The target was the ribosomal silencing factor RsfS from Bacillota, with the sequence: MSERPLSEDKDSRELATEIAGVLVEGKAKDVTVLDVKGITLISDYFVIASGRSSTQVKALARRVLENIDTSRKVHVEGEDLGVWVLLDYGDVIVHVFRDTERAFYGLERLWGDAEKIEVRQPETN

The starting design was an 84-residue minibinder: MKELLKFIEELKKEAKESEDEEMGELVEKVIKLLERFKSGNKELDEKIDKFIEEIKEEFSGNKPLFFAFLRKVKRFFEEVEKNQ

Backbone model:
Amino acid sequence: MSERPLSEDKDSRELATEIAGVLVEGKAKDVTVLDVKGITLISDYFVIASGRSSTQVKALARRVLENIDTSRKVHVEGEDLGVWVLLDYGDVIVHVFRDTERAFYGLERLWGDAEKIEVRQPETN
Amino acid sequence: MKELLKFIEELKKEAKESEDEEMGELVEKVIKLLERFKSGNKELDEKIDKFIEEIKEEFSGNKPLFFAFLRKVKRFFEEVEKNQ
């Protein structure tokens, strides 16, 4: 039995799940992964999370950029304001919202037919 | 195809300088561009129609999504060109 090298890039589902884990560890609110394959042409997965302040939103986005190891080019939008930061990993798009603006933009409503992938989240105790 | 990709880059520059209320005009420009590149190829034109439908639904006034959408449109046409 030969073992294949593990240096290949992650598939998009694994990448989305790993990003969600980083956001949960960073104390993001309501971390959600949507399987949007076949629903939108933008990506295969959305990872959506909220921060309680613009400072936390920026910190969460930075945490993802610093802790996710991938060969993919990453494009970042909206980091300056910290209201809605978008991280574009190609087949996976990360959305970090300030929590007061998340419902206003309605992303989850737009893709309400998407399958939600279960993300382990710590319960508030 | 070169003309399409150049026009996409010009739209990205314009969007960076635009206010949120001006994004509707940019969305219309993208729609018109996509319509002009329909070739009569059924498979290609169906994907173009899906891009048009999505930008009408998802991106009015939403700059971060608009930029992500443009990158995907550019990638799509680059892949079409490579497969010719």

The site on RsfS combined a loop bearing Thr40, Leu41 and Ile42 with a sheet, where nonpolar Trp84, Leu86 and Phe97 lay alongside polar His75, Glu77 and Asp88. A helical segment containing Tyr105 bordered it. Initially, binder helix 3 rested against the loop, while helix 4 spanned loop and sheet. All structures and outcomes here were computed, and reflect predicted interface quality rather than measured affinity. Each mutant was derived from and compared with the best binder so far, the incumbent.

## Mutant 1

The mutations p.Lys16Arg and p.Lys72Ala were made together. Lys16, in helix 1, had no stable partner, while Lys72, in helix 4, touched target Ile42 and hydrogen-bonded to its backbone. The mutant outperformed the start in silico and became the incumbent. Arg16 formed a salt bridge with target Glu77, and Ala72 stayed against Ile42. Binder Arg75 took over the backbone bond and reached target Gly90, perhaps because alanine left room, although neither mutation was tested alone.

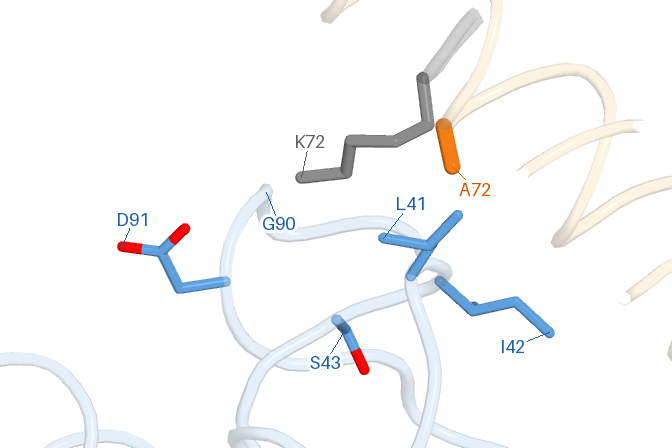
The p.Lys72Ala site, with the old side chain gray, the new one orange, and target residues including Ile42 and Gly90 blue. Dashes in these pictures mark polar contacts in a single prediction; the text counts only contacts that most of the models share.

## Mutant 2

This mutant combined p.Lys12Asn, p.Asp20Leu, p.Lys50Trp and p.Pro64Ile. Lys12 and Lys50 grazed target Glu77 and Leu41, respectively; Asp20 hydrogen-bonded to target Tyr105; and Pro64 nestled against target Trp84, Phe97 and Tyr105. The calculation strongly disfavored the combination. No reliable binding arrangement emerged, so disruption around these aromatic residues was only one possible cause.

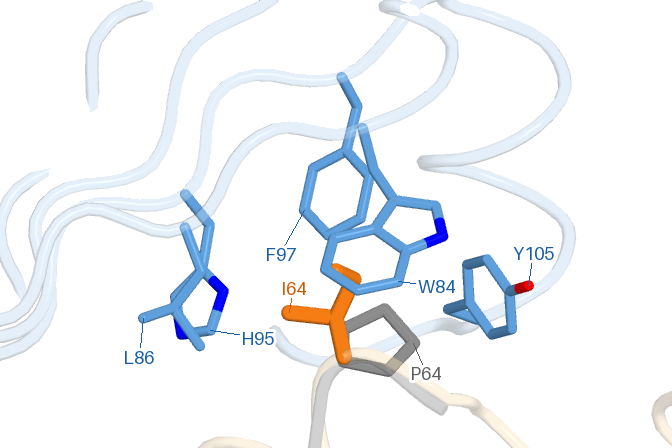
The p.Pro64Ile mutation, overlaid on the incumbent's pose, beside target Trp84, Phe97 and Tyr105.

## Mutant 3

In helix 4, p.Arg71His replaced an arginine that touched target His75 and formed a salt bridge with target Asp88. The mutant scored above the incumbent and was kept. His71 retained both neighbors and hydrogen-bonded to target Glu77 and Asp88, while binder Lys12 gained a salt bridge to Glu77. A compact ring with two nitrogens plausibly suited the space between the carboxylates.

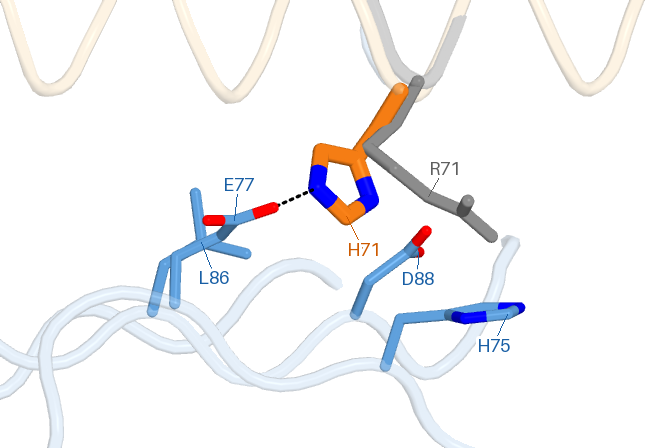
The p.Arg71His site with target His75, Glu77 and Asp88.

## Mutant 4

The mutation p.Lys74Glu reversed the charge of a helix 4 residue with no lasting target contact. It scored about level with the incumbent and was not retained. Glu74 brushed target His75, while binder Lys12 and His71 lost their interactions with target Glu77, suggesting that these were dispensable here.

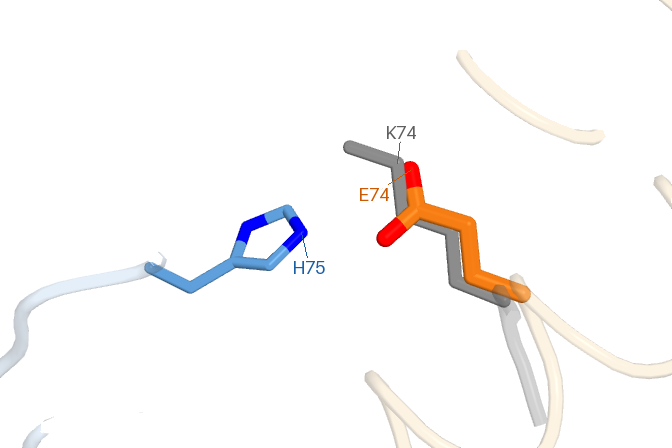
The p.Lys74Glu site beside target His75.

## Mutant 5

Binder Asn41, a loop residue without a regular partner on RsfS, was altered by p.Asn41Asp. The mutant underperformed in silico. Asp41 likewise stayed out of the interface, and binder Asn62 ceased to pack against target Tyr105. The contacts did not explain this indirect effect.

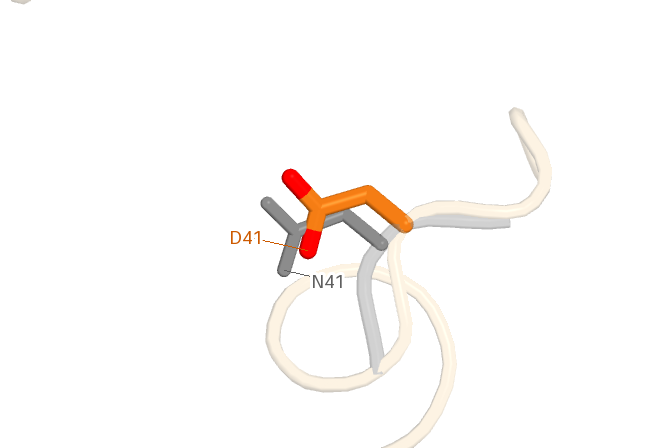
The p.Asn41Asp site, with no target residue near enough to draw.

## Mutant 6

Next, p.Phe51Val and p.Pro64Ala changed a helix 3 residue resting on target Leu41 and the proline facing target Trp84, Phe97 and Tyr105. The pair scored far below the incumbent and could not be placed reliably on RsfS. Both mutations reduced nonpolar surface, which may have mattered, but their effects were not separable.

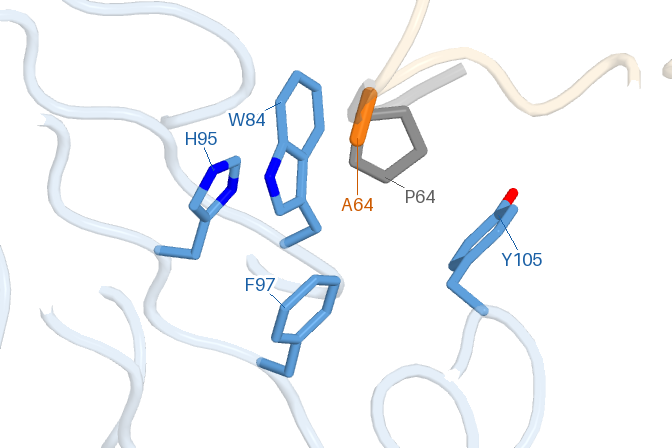
The p.Pro64Ala mutation, overlaid on the incumbent's pose, near target Trp84, Phe97 and Tyr105.

## Mutant 7

With p.His71Tyr, tyrosine replaced the histidine that touched target His75 and hydrogen-bonded to target Glu77 and Asp88. This was heavily disfavored by the calculation, and the complex became uncertain. Tyrosine, like the original arginine, is longer than histidine and probably positioned its polar group less suitably.

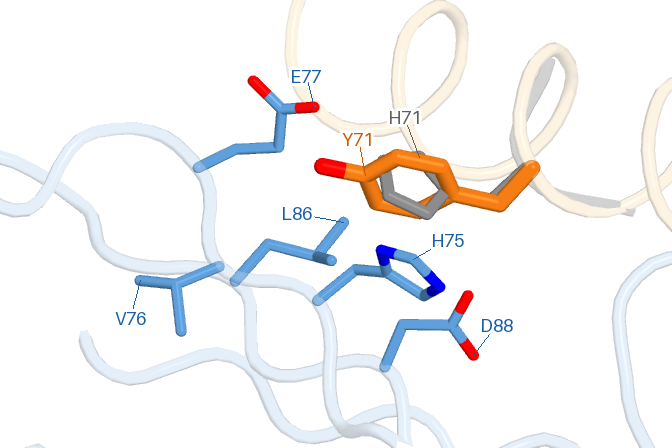
The p.His71Tyr mutation, overlaid on the incumbent's pose, with target His75, Glu77 and Asp88.

## Mutant 8

The single mutation p.Pro64Tyr put an aromatic ring early in helix 4, where proline met target Trp84, Phe97 and Tyr105. It underperformed by a wide margin in silico. Of those partners Tyr64 kept only Trp84, and binder Asp20 and Asn62 lost interactions with Tyr105, although binder Phe69 reached target Ile42. The bulky ring may have displaced its neighbors.

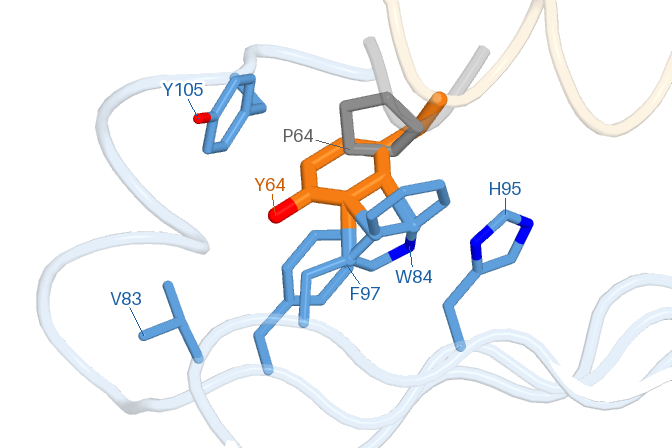
The p.Pro64Tyr site among target Trp84, Phe97 and Tyr105.

## Mutant 9

A small polar residue faced the same three target rings in p.Pro64Ser. The result fell far below the incumbent, with no dependable model of the complex. Excess bulk therefore seemed unlikely to be the only liability here; serine lacks both proline's nonpolar ring and its backbone constraint.

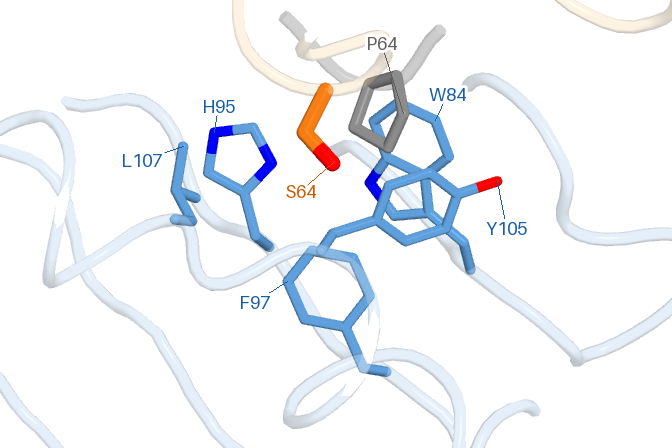
The p.Pro64Ser site with target Trp84, Phe97 and Tyr105.

## Mutant 10

In p.Pro64Phe, the proline in that aromatic cluster gave way to a large, wholly nonpolar side chain. The calculation strongly disfavored it. Phe64 touched target Trp84 and Phe97 but not Tyr105, which also lost its hydrogen bonds with binder Asp20 and Asn62. Hydrophobicity apparently could not substitute for proline's shape.

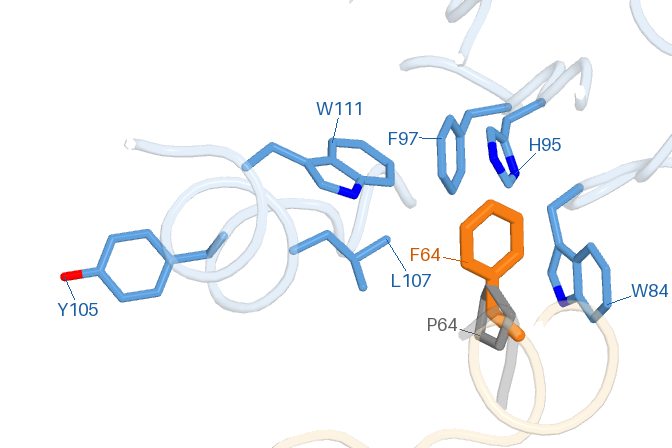
The p.Pro64Phe site with target Trp84, Phe97 and Tyr105.

## Mutant 11

This mutant carried p.Lys12Ile, p.Ser18Ala, p.Ile48Ala and p.Gly61Asn. Lys12 had a salt bridge to target Glu77, loop residue Gly61 skimmed target Tyr105, and Ser18 and Ile48 had no persistent partners. The set was favored by the calculation, and all four were carried forward. Ile12 only grazed target Glu77, as Asn61 did target Phe104 and Tyr105. Binder Lys63 and Phe69 gained packing against target Trp84 and Ile42, respectively. This possibly outweighed the loss of hydrogen bonds from binder Asp20 to target Tyr105 and from binder His71 to target Asp88, but no single mutation could be credited.

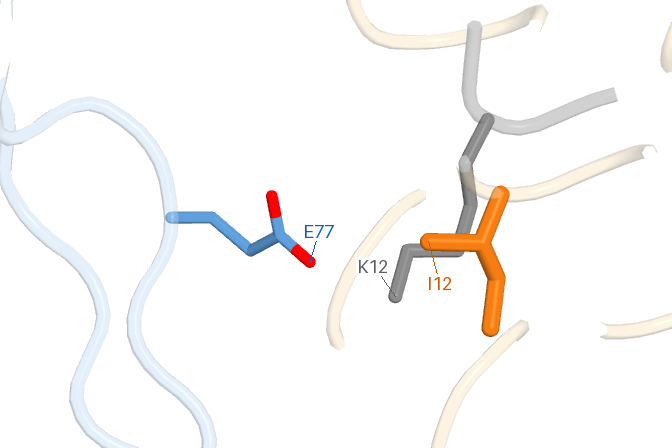
The p.Lys12Ile site beside target Glu77.

## Mutant 12

Here p.Phe51Val was paired with p.Asn61Lys. Phe51 lay against target Leu41, and Asn61 lightly touched target Phe104 and Tyr105. The mutant greatly underperformed in silico, and its placement was unresolved. Both mutants containing Val51 had fared poorly, hinting that the larger ring mattered, though each carried another mutation.

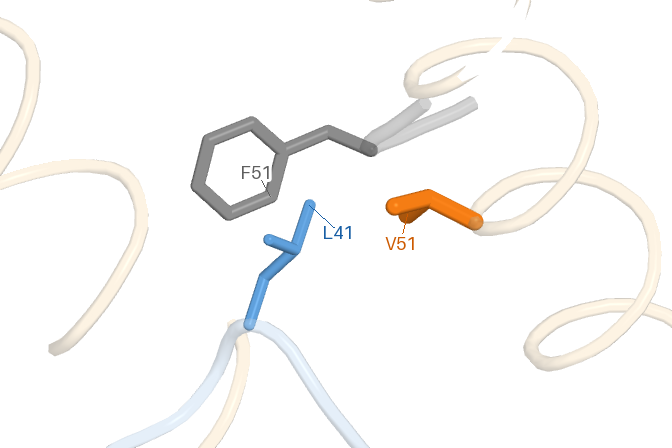
The p.Phe51Val site beside target Leu41.

## Mutant 13

The mutation p.Arg75Lys preserved a positive charge in helix 4, where arginine formed a salt bridge with target Asp88 and hydrogen bonds to the backbone of target Ile42 and Gly90. It scored far below the incumbent and yielded no trustworthy complex. Lysine's single amine presumably could not serve as many partners as arginine's broad guanidinium group.

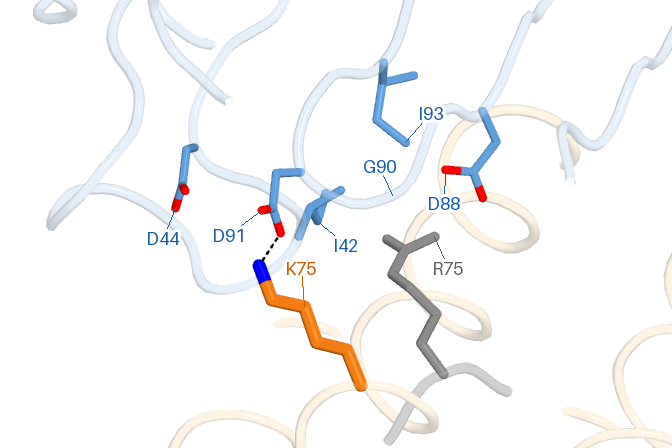
The p.Arg75Lys site with target Ile42, Asp88 and Gly90.

## Mutant 14

Also in helix 4, p.Phe67Met replaced a ring lying against target Glu77 and Trp84. The calculation favored this mutant, which became the incumbent. Met67 kept both partners, and binder Glu54 and Glu58 gained packing with target Leu41 and Leu110, respectively. Binder Leu65 left target Ile42, and binder His71 no longer packed against Glu77. The flexible methionine may have let the interface settle differently.

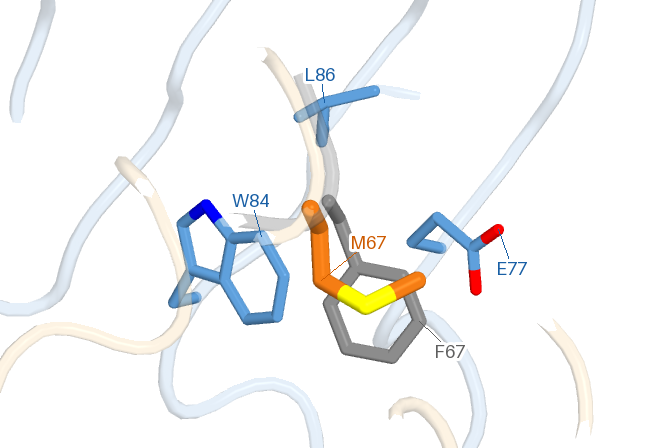
The p.Phe67Met site with target Glu77, Trp84 and Leu86.

## Mutant 15

In helix 2, p.Met23Leu changed a residue with no sustained target contact. The mutant outperformed the incumbent in silico and replaced it. Leu23 also stayed outside the interface, but nearby binder Asp20 regained its hydrogen bond to target Tyr105 and rested against it. Altered packing within the binder was a possible cause.

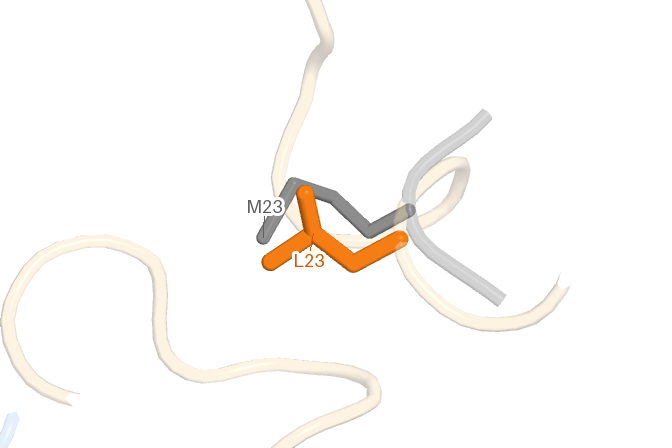
The p.Met23Leu site, with no target residue near enough to draw.

## Mutant 16

The mutation p.Asp20Leu, now made alone, removed the helix 2 carboxylate bonded to target Tyr105. It was strongly disfavored by the calculation. Leu20 found no stable partner, and packing was lost between binder Glu54 and target Leu41, and between binder Lys63 and target Trp84. New contacts from binder Leu65 to target Leu107 and Trp111 did not compensate. The position appeared to favor a hydrogen-bond acceptor.

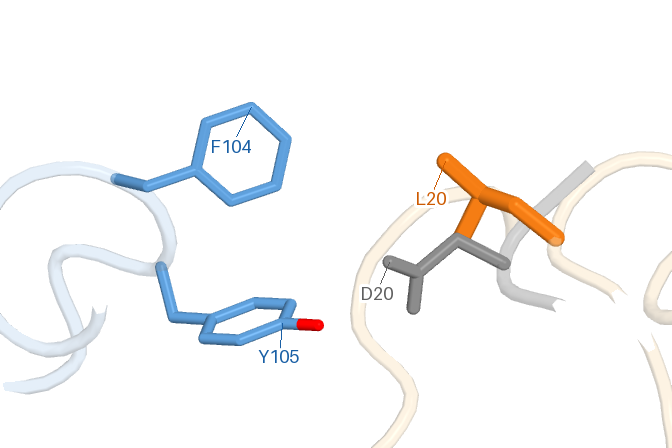
The p.Asp20Leu site beside target Phe104 and Tyr105.

## Mutant 17

The mutations p.Phe7Glu and p.Leu44Ile affected helices 1 and 3, at positions that did not consistently touch RsfS. Together they scored below the incumbent. Neither new residue joined the interface, but binder Glu54, Glu58 and Met67 lost packing with target Leu41, Leu110 and Trp84, respectively, while binder Phe59 and Leu65 reached target Ile42 and Trp111. A disturbed binder core was conceivable, but the contacts did not establish a cause.

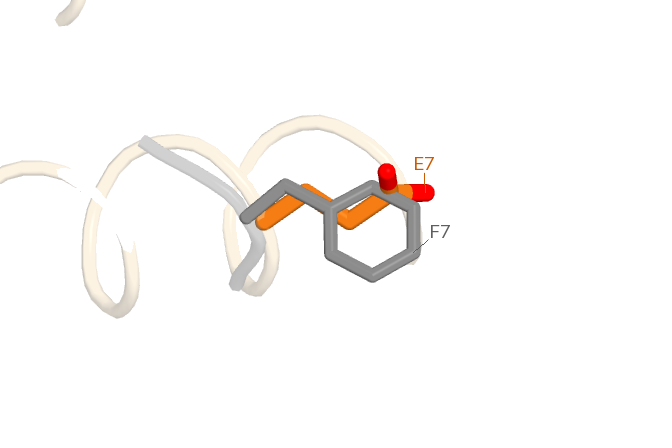
The p.Phe7Glu site, with no target residue near enough to draw.

## The resulting design

The best design was mutant 15, which scored far above the start. It carried p.Lys12Ile, p.Lys16Arg, p.Ser18Ala, p.Met23Leu, p.Ile48Ala, p.Gly61Asn, p.Phe67Met, p.Arg71His and p.Lys72Ala, and its interface was predicted with confidence.

Its sequence was: MKELLKFIEELIKEAREAEDEELGELVEKVIKLLERFKSGNKELDEKADKFIEEIKEEFSNNKPLFMAFLHAVKRFFEEVEKNQ

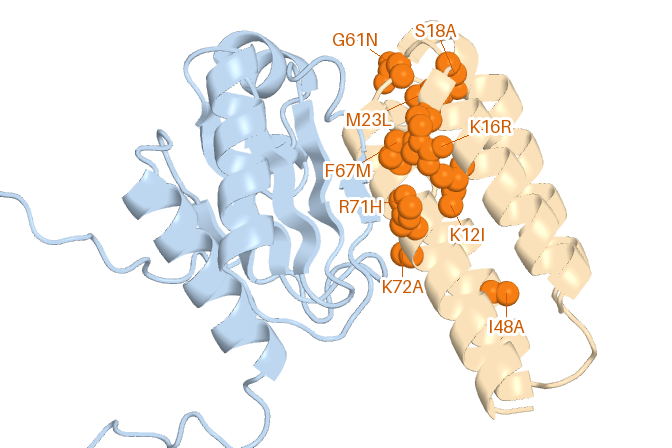
The final complex, with RsfS pale blue, the binder pale orange and side chains differing from the start as orange spheres.

The predictions favored an interface centered on binder helix 4: proline at 64 against target Trp84, Phe97 and Tyr105; flexible methionine at 67 over target Glu77 and Trp84; compact, polar histidine at 71 beside target His75 and Glu77; and arginine at 75, linking target Asp88 with the backbone of Ile42 and Gly90. They also favored binder Asp20 as a hydrogen-bond partner for target Tyr105, with Leu23 nearby in the binder. Support for binder Arg16 opposite target Glu77, small Ala72 on target Ile42 and bulky Phe51 on target Leu41 came only from combined mutations, and binder Glu54, hydrogen-bonded to the target's Thr40–Leu41 loop, was never varied.

The predictions argued most strongly against replacing binder Pro64, whether with a small or a large residue, and against tyrosine at 71, lysine at 75 or leucine at 20. They also counseled care with new acidic residues at binder positions 41 and, less certainly, 7, although neither lay in the interface.